# Side-chain changes in a nanobody against a clostridial GNAT protein

The surface covered by the nanobody lay on an acetyltransferase (GNAT) domain-containing protein from Clostridium. It ran across loops and strands to a helical edge, mixing acidic and basic side chains with a few hydrophobic ones. All structures and binding effects described here were computed rather than measured, and may be mistaken.

Target sequence: MLSHKGTEAINADRLLLRRFELSDAYDMFKNWANDSEVTKFLSWKPHSSIEVTKEILEKWGNEYNNNIYNWAIELKEIGEVIGSICIVKLDEKNYSCEIGYCTSRIYWGKGIMSESLKAVIDYLFLK

Starting nanobody: DVQLQASGGGSVQAGGSLRLSCVASQNIEDLDNVGWYRQVPGSQRERVALIYKDKPQYAGSVEGRFTISRDNAKNSIYLQMNNLKPEDSAVYYCRAAGDGSYWGQGTQVTVSS

Backbone model:
Amino acid sequence: MLSHKGTEAINADRLLLRRFELSDAYDMFKNWANDSEVTKFLSWKPHSSIEVTKEILEKWGNEYNNNIYNWAIELKEIGEVIGSICIVKLDEKNYSCEIGYCTSRIYWGKGIMSESLKAVIDYLFLK
Amino acid sequence: DVQLQASGGGSVQAGGSLRLSCVASQNIEDLDNVGWYRQVPGSQRERVALIYKDKPQYAGSVEGRFTISRDNAKNSIYLQMNNLKPEDSAVYYCRAAGDGSYWGQGTQVTVSS
């Protein structure tokens, strides 16, 4: 059985992985949720307005009480949320999981996803 | 749980100066990211200044006028605001982040023309 519970903050090298806050709405909307080039690889449509983003963040905020795994990816150098990483499916029996992630297009190819993934895997399976 | 208390706000005429202070309830030396944000009612909270690993950064609108600093011995974060403009009027919030994210309750700055 895994010893961690839900979304706890993870301090990585360049990144702080933390729970989403309602005040993240602008960063999320600006950086990826309104970007059709980001969302074309995903199962959801671009957010049509920041109000859609705020509603989603309110929903996620309520879900943290149920120990979900859903992190904002904050780039510490600029203090902005530039993406998200979450657990879509967790199989504790086989020590495996499915990861969903999304980052701002300007950070693609810069190792952000790899750093985030390593941090989450270490949190889930290494303590 | 880290609690942050912001103070030093007030009313000042354009061109004036204010120094904001933020005192943490416990040691924040290991928190890599400290900063000041501001919000005008009805608008989004915006970043004003931050220090990350001892390197300060500023929003373009305040660069050259504002200076962020921290004093780890006093568990404090400061914002020196010079040459204030009416558009700097807002509630200012301090933040400290590292293994979590902690916000102060805000202090009002009002700059009259």
């Amino acid at each position: 059985m895994l010893s961690h519970k839900g979304t706890e903050a993870i301090n990585a090298d360049r990144l702080l992985l933390r729970r989403f806050e309602l005040s993240d709405a602008y960063d999320m909307f600006k950086n990826w949720a309104n970007d059709s080039e980001v969302t074309k690889f995903l199962s959801w449509k671009p957010h049509s307005s920041i109000e859609v983003t705020k509603e989603i963040l309110e929903k996620w905020g309520n879900e943290y009480n149920n120990n979900i795994y859903n992190w904002a990816i904050e780039l510490k150098e600029i203090g902005e949320v530039i993406g998200s990483i979450c657990i879509v499916k967790l199989d504790e029996k086989n020590y495996s999981c499915e990861i969903g992630y999304c980052t701002s297009r300007i950070y693609w190819g810069k190792g952000i996803m790899s750093e985030s993934l390593k941090a989450v895997i270490d949190y889930l399976f290494l303590k | 749980d880290v609690q942050l208390q912001a103070s030093g706000g007030g009313s000042v005429q354009a061109g004036g100066s204010l120094r904001l202070s933020c005192v943490a309830s416990q040691n924040i030396e290991d928190l890599d990211n400290v900063g000041w944000y501001r919000q005008v009612p009805g608008s989004q909270r915006e970043r004003v200044a931050l220090i990350y690993k001892d390197k300060p950064q500023y929003a373009g609108s305040v660069e050259g006028r504002f200076t962020i600093s921290r004093d780890n011995a006093k568990n404090s974060i400061y914002l020196q605001m010079n040459n204030l403009k009416p558009e700097d009027s807002a509630v200012y919030y301090c933040r400290a982040a590292g293994d979590g994210s902690y916000w102060g309750q805000g202090t009002q700055v009002t700059v009259s023309s």

Residues were numbered sequentially along each chain, without an antibody numbering scheme. At the start, the binder's Asn33 (CDR1), Arg47 (framework), and Leu50, Tyr52 and Gln57 (CDR2) met the target loop from Lys76 to Ile78. Binder Lys53 (CDR2) paired with target Asp13, and binder Arg95 (CDR3) with target Glu74, close to the target's like-charged Arg18. Framework Gln44 and Trp103 reached target Tyr26 and Glu21, respectively. Each mutant was built on the best design so far, called the baseline, and compared with it.

## Q57P+S101N

Predicted binding of Q57P+S101N was on a par with the baseline, which was kept. Proline in CDR2 gave up the glutamine's packing and backbone hydrogen bond at target Glu77. In CDR3, Asn101 hydrogen-bonded to target Glu21, which serine had only grazed, and binder Arg47 gained a salt bridge to target Asp27. Losses and gains may have cancelled.

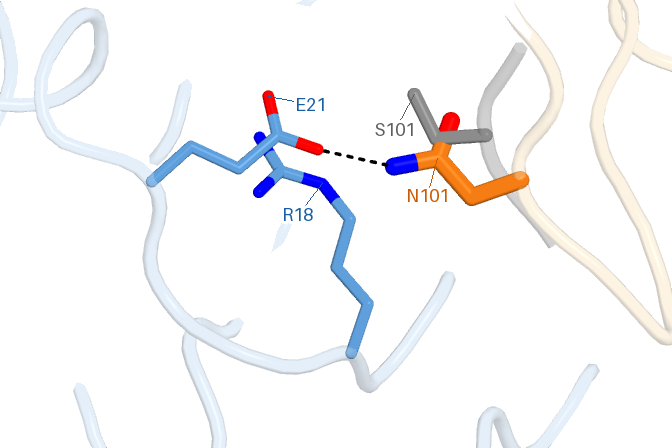
S101N beside target Arg18 and Glu21, with the old side chain gray, the new one orange and target residues blue. The close-ups each come from a single predicted structure, whose polar contacts are dashed; some don't hold up in repeat predictions, and the text doesn't count them.

## N33Y+R95E+G98T

With N33Y+R95E+G98T in place, the target was predicted to be engaged less well than by the baseline. No reliable binding arrangement emerged, so the new contacts were unknown. Glutamate at binder position 95 would face target Glu74 with the same charge, a plausible liability, although the other changes could also have contributed.

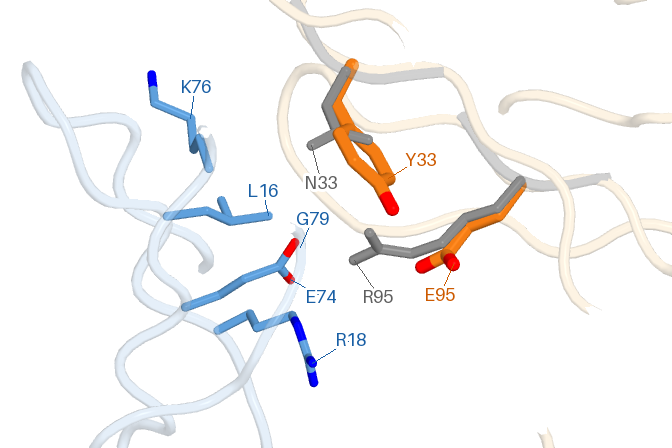
R95E and N33Y, laid onto the baseline pose, near target Arg18, Glu74 and Lys76.

## N33V+Q57R

Against the baseline, N33V+Q57R won on predicted affinity, and both changes were carried forward. Binder Val33 packed against target Lys76, whose long aliphatic stem suits a nonpolar neighbour, replacing a backbone hydrogen bond. Binder Arg57 kept the packing on target Glu77 and exchanged a hydrogen bond for a salt bridge. Binder Asp32 and Arg47 also gained bonds to target Asn11 and Asp27, respectively. The credit could not be divided between the changes.

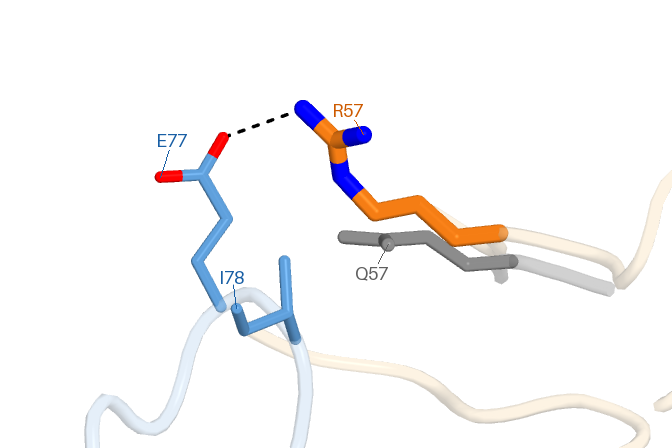
Q57R beside target Glu77 and Ile78.

## D32N+R95N

With D32N+R95N, the binder was expected to hold the target far less avidly, and the model could not place it with confidence. Asp32 in CDR1 had formed a salt bridge with target Lys76, and binder Arg95 another with target Glu74. Neutral asparagines could sustain neither, suggesting that charge pairing mattered at one or both positions.

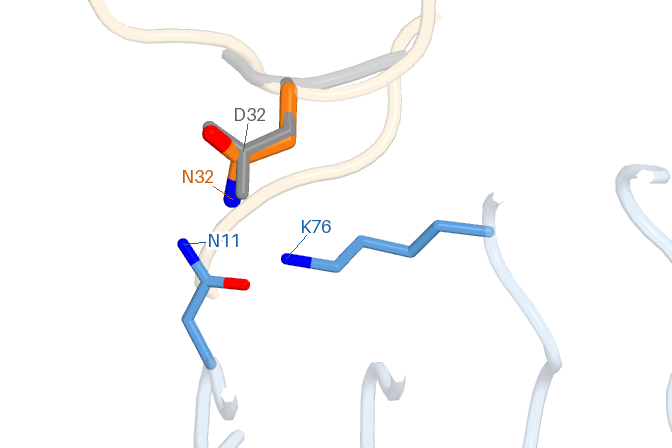
D32N, laid onto the baseline pose, near target Asn11 and Lys76.

## Y52F+S101E

For Y52F+S101E, the computed result was a gain in binding, and this mutant became the baseline. Binder Phe52 lost the hydrogen bond to the backbone of target Asp13 but still packed on target Lys76 and Glu77, so the hydroxyl appeared dispensable. Binder Glu101 sat near the like-charged target Glu21, which now paired with framework Arg45 and no longer bonded to binder Trp103. That new salt bridge may have helped, but the contacts did not fully explain the gain.

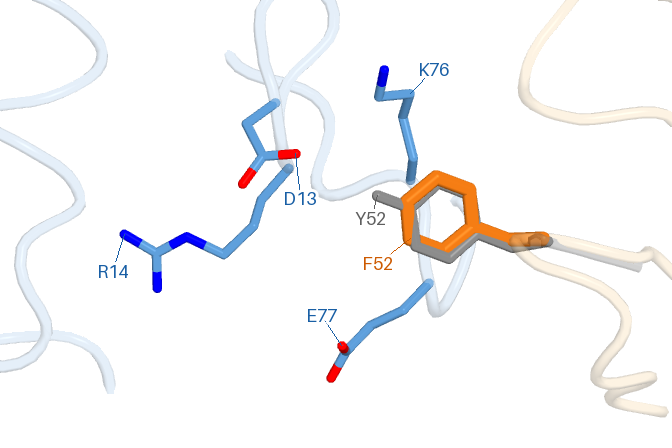
Y52F among target Asp13, Arg14, Lys76 and Glu77.

## G98L+G100S

With G98L+G100S in place, modelled engagement was much worse than for the baseline. In CDR3, the backbone of Leu98 hydrogen-bonded to target Asn11, which glycine had scarcely reached, and Ser100 brushed target Ala9. These contacts did not account for the loss. Glycine permits backbone angles that other residues disfavour, so replacing both may have strained the loop.

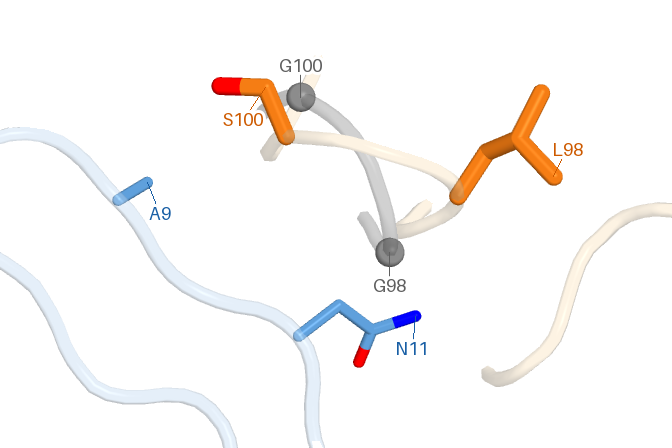
G98L and G100S beside target Ala9 and Asn11.

## F52P+K53Q

F52P+K53Q lost heavily to the baseline on predicted affinity. Binder Pro52 made only glancing contact with target Glu77, where phenylalanine had packed on both it and Lys76. Binder Gln53 lost the salt bridge to target Asp13. CDR2 thus gave up both packing and charge pairing, and new contacts from CDR3 and the framework apparently did not compensate.

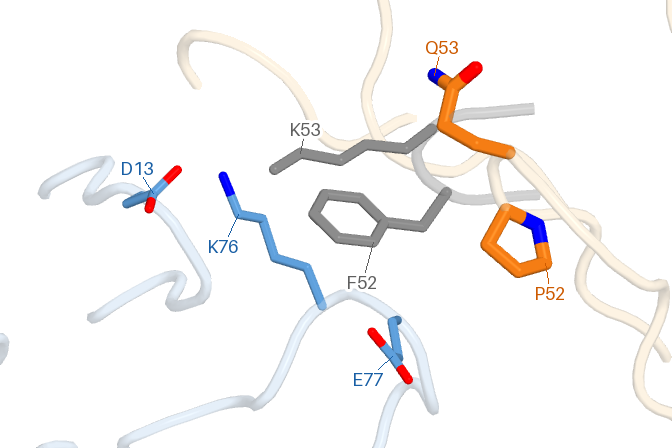
F52P and K53Q near target Asp13, Lys76 and Glu77.

## L50P+G98Q

With L50P+G98Q, the prediction was for less avid binding. Binder Leu50 had rested against target Ile78, a natural hydrophobic pairing, whereas proline made no lasting contact and might also have distorted its strand. Binder Arg47 lost a salt bridge to target Glu80. A backbone hydrogen bond from binder Gln98 to target Asn11 seemed insufficient to offset this.

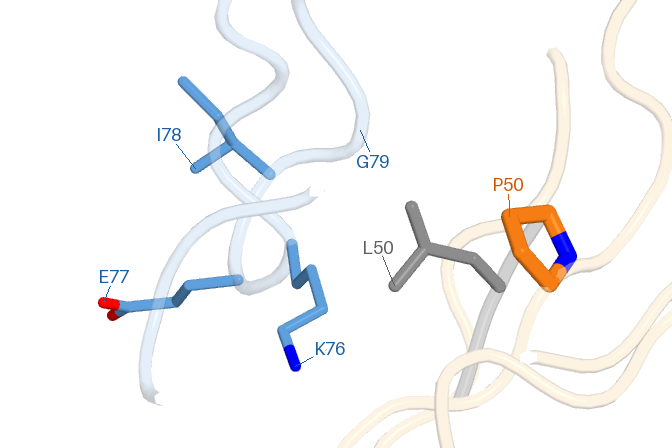
L50P beside the target segment from Lys76 to Gly79.

## R95K+G98Q

Computed binding of R95K+G98Q showed a large loss relative to the baseline. Binder Lys95 kept the salt bridge to target Glu74, and binder Gln98, like glycine, only skimmed target Asn11 and Leu16. The pairing of binder Arg45 with target Glu21 disappeared. Positive charge alone may not have sufficed at position 95, since lysine lacks the reach and broad hydrogen-bonding face of arginine.

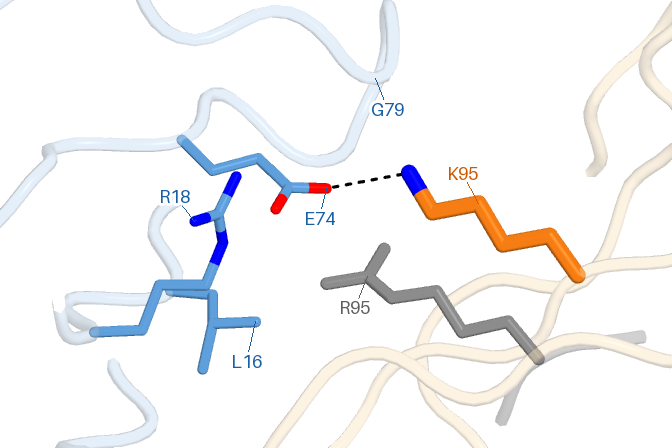
R95K among target Leu16, Arg18, Glu74 and Gly79.

## F52N+G98S+D99Q

With F52N+G98S+D99Q in place, predicted engagement was far poorer than the baseline's. Binder Asn52 still lay against target Lys76 and Glu77, but a small amide offers their stems much less nonpolar surface than a ring does, which may have been costly. In CDR3, Ser98 made a backbone hydrogen bond to target Asn11 and Gln99 remained peripheral. Binder Arg47 again lost its pairing with target Glu80.

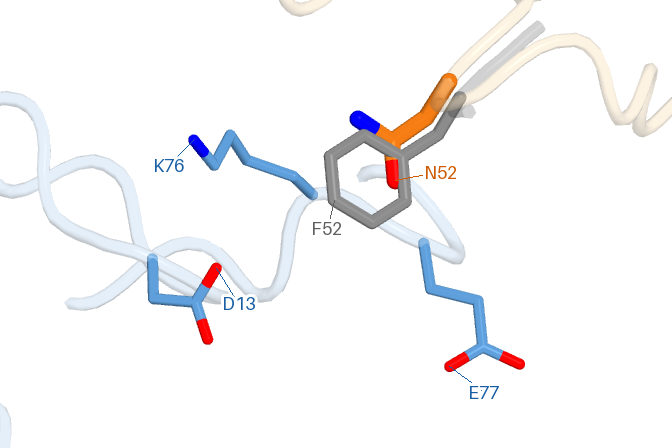
F52N near target Asp13, Lys76 and Glu77.

## I28V+A97I+G98L

I28V+A97I+G98L beat the baseline on predicted affinity and replaced it. In CDR3, Ile97 packed on target Leu16 and Lys76, where alanine had hardly reached Leu16, and the backbone of Leu98 bonded to target Asn11. Position 28 in CDR1 stayed clear of the target. The added hydrophobic packing was the likeliest benefit, though it was not isolated. G98L had also appeared in a much poorer mutant, so its effect seemed to depend on the accompanying changes.

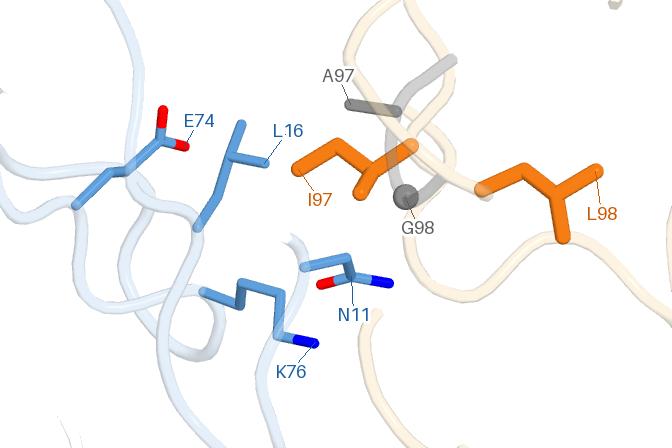
A97I and G98L among target Asn11, Leu16, Glu74 and Lys76.

## R95H+D99I

With R95H+D99I, the binder was predicted to bind much less avidly, and no dependable complex was obtained. Histidine is shorter than arginine and mostly uncharged at neutral pH, making it a poor partner for target Glu74. Binder Asp99 had been at the fringe, near target Ala9 and Asn11, so position 95 was the more probable cause.

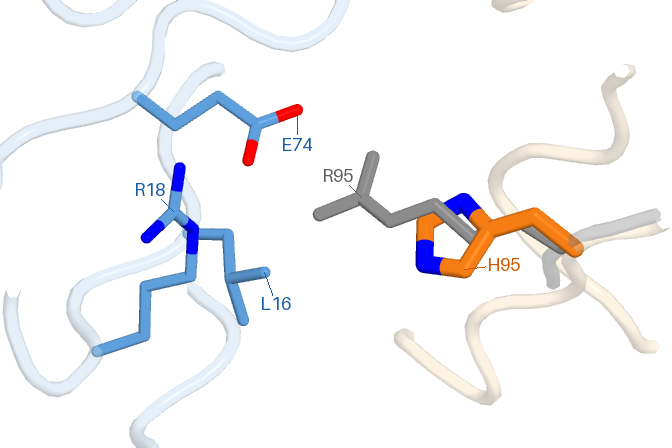
R95H, laid onto the baseline pose, near target Leu16, Arg18 and Glu74.

## R57M+I97Y

For R57M+I97Y, modelled binding fell far below the baseline. Binder Tyr97 packed on target Asn11 and Leu16 but lost the contact that isoleucine had made with Lys76, suggesting that the ring fitted poorly there. Binder Arg57 had by now only a faint contact with target Glu77 and Ile78, and methionine packed on the latter, so that change was the less obvious culprit.

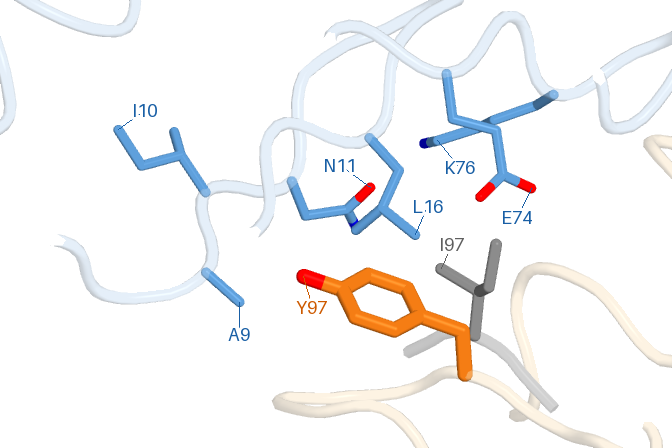
I97Y near target Asn11, Leu16, Glu74 and Lys76.

## R57N+D99N

With R57N+D99N in place, the target was predicted to be engaged about as well as by the baseline, which was retained. Binder Asn57 packed on target Ile78, and binder Asn99 stayed as marginal as aspartate. Binder Arg47 traded its bonds to target Asp27 and Gly79 for contacts with Ile78. Neither of the removed charges appeared essential.

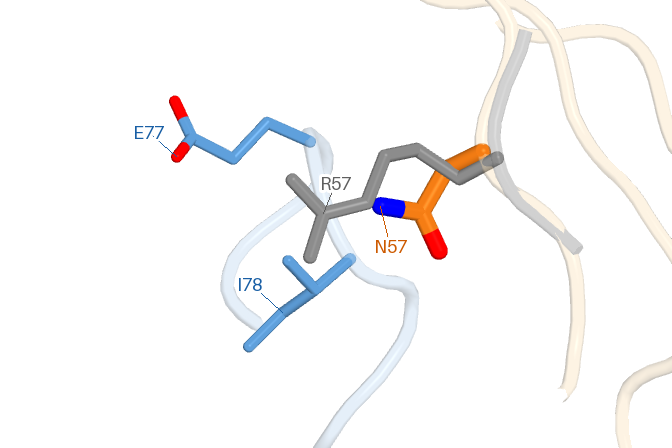
R57N beside target Glu77 and Ile78.

## F52L+I97K+D99N

Against the baseline, F52L+I97K+D99N lost by a wide margin on predicted affinity, and its placement was uncertain. Leucine removed the binder's ring from target Lys76 and Glu77, while lysine at binder position 97 would bring a positive charge beside target Leu16 and Lys76. Since D99N had been tolerated in the previous mutant, one or both of these changes were more likely responsible.

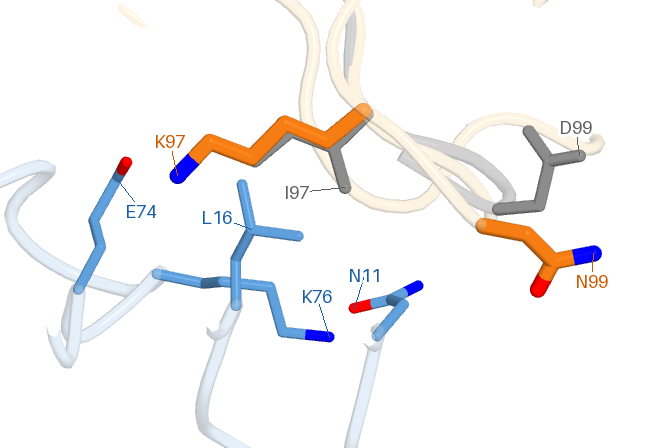
I97K and D99N, laid onto the baseline pose, near target Asn11, Leu16, Glu74 and Lys76.

## G100L+E101Y

With G100L+E101Y, the binder was expected to bind less avidly. Binder Leu100 packed on target Ala9, and binder Tyr101 spread over target Ala9, Leu16 and Arg18, removing the like-charge encounter with Glu21. Only a backbone hydrogen bond from binder Arg45 to target Ser23 was lost, so the contacts explained the result poorly. As with G100S, the loop may have needed its glycine.

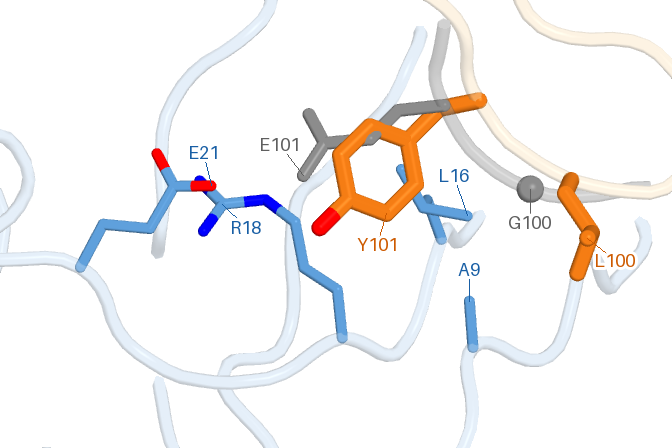
G100L and E101Y near target Ala9, Leu16, Arg18 and Glu21.

## R95K+D99I

The computed outcome for R95K+D99I was a large loss of binding. Binder Lys95 again paired with target Glu74, and binder Ile99 touched the target only lightly. Framework Gln44 and Arg45 lost their hydrogen bonds to target Leu22 and Ser23, with Gln44 moving onto target Tyr26. Lysine may have preserved the salt bridge only by shifting how the nanobody sat.

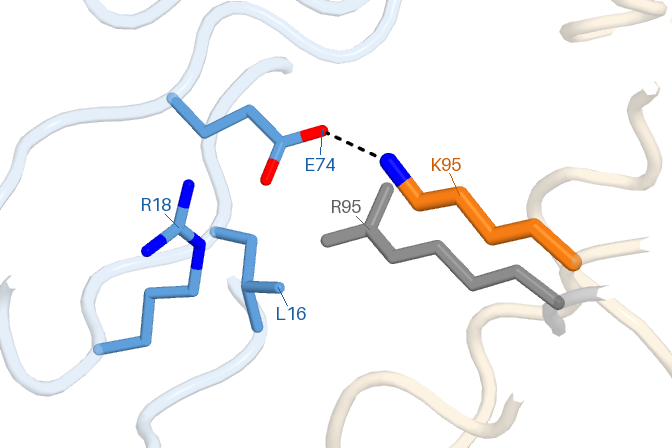
R95K near target Leu16, Arg18 and Glu74.

## L50F+R95K+D99Q

With L50F+R95K+D99Q in place, modelled engagement was far worse than for the baseline. Binder Phe50 extended its packing from target Ile78 to Glu77, Gln99 stayed peripheral, and Glu101 gained a salt bridge to target Arg18. Yet the same framework hydrogen bonds were lost, although binder Lys95 still reached target Glu74. Every mutant containing R95K had fared very poorly, implicating that change and leaving the effect of L50F unresolved.

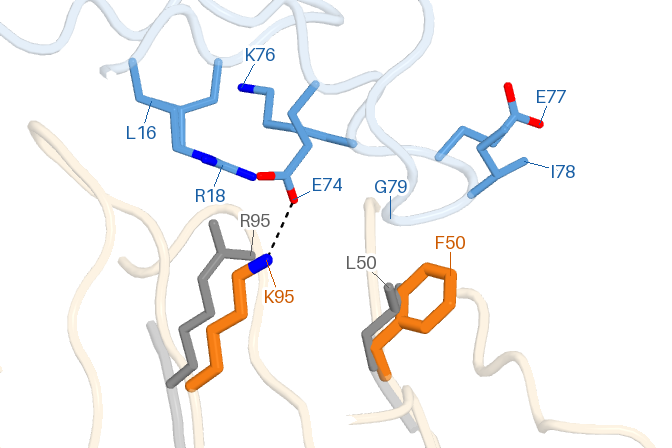
L50F and R95K near target Arg18, Glu74, Glu77 and Ile78.

## D32E+V33W

D32E+V33W tied with the baseline on predicted affinity and was not adopted. The longer binder Glu32 lost the aspartate's hydrogen bond to target Asn11 and its salt bridge to target Lys76. Binder Trp33 kept the packing on that lysine and added a hydrogen bond to its backbone, so one CDR1 change may have compensated for the other.

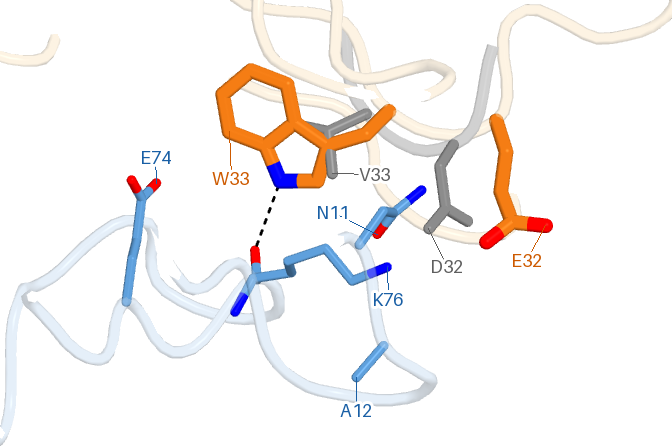
D32E and V33W near target Asn11, Ala12, Glu74 and Lys76.

## The final design and what the target favoured

The best design carried I28V+N33V+Y52F+Q57R+A97I+G98L+S101E. It was predicted to bind far better than the starting nanobody, with moderate confidence in the modelled interface.

Final nanobody: DVQLQASGGGSVQAGGSLRLSCVASQNVEDLDVVGWYRQVPGSQRERVALIFKDKPRYAGSVEGRFTISRDNAKNSIYLQMNNLKPEDSAVYYCRAILDGEYWGQGTQVTVSS

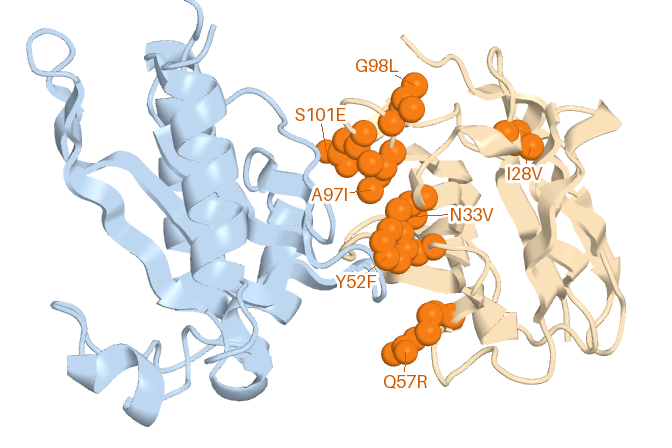
The final complex, with the target pale blue, the binder pale orange and side chains that differ from the start as orange spheres.

The predictions favoured nonpolar packing around the target loop from Lys76 to Ile78. The binder supplied valine at 33, leucine at 50, an aromatic ring at 52 and isoleucine at 97, the last also reaching target Leu16. Charged partners surrounded this core, and the best supported was binder Arg95 against target Glu74: every mutant that replaced it fared worse, even when lysine kept the salt bridge. Binder Asp32 and Lys53 paired with target Lys76 and Asp13, respectively, while framework Arg45 paired with target Glu21 and Arg47 with target Asp27 and Glu80.

Binder position 57 accepted varied side chains, position 99 tolerated asparagine, and position 33 accommodated tryptophan alongside Glu32. The predictions argued against replacing Arg95 or Gly100, proline at 50, non-aromatic residues at 52, and tyrosine or lysine at 97. Because changes were always made in groups, these preferences remained inferences. Overall, the models favoured well-fitted hydrophobic side chains and preserved charge pairs over simply adding contacts.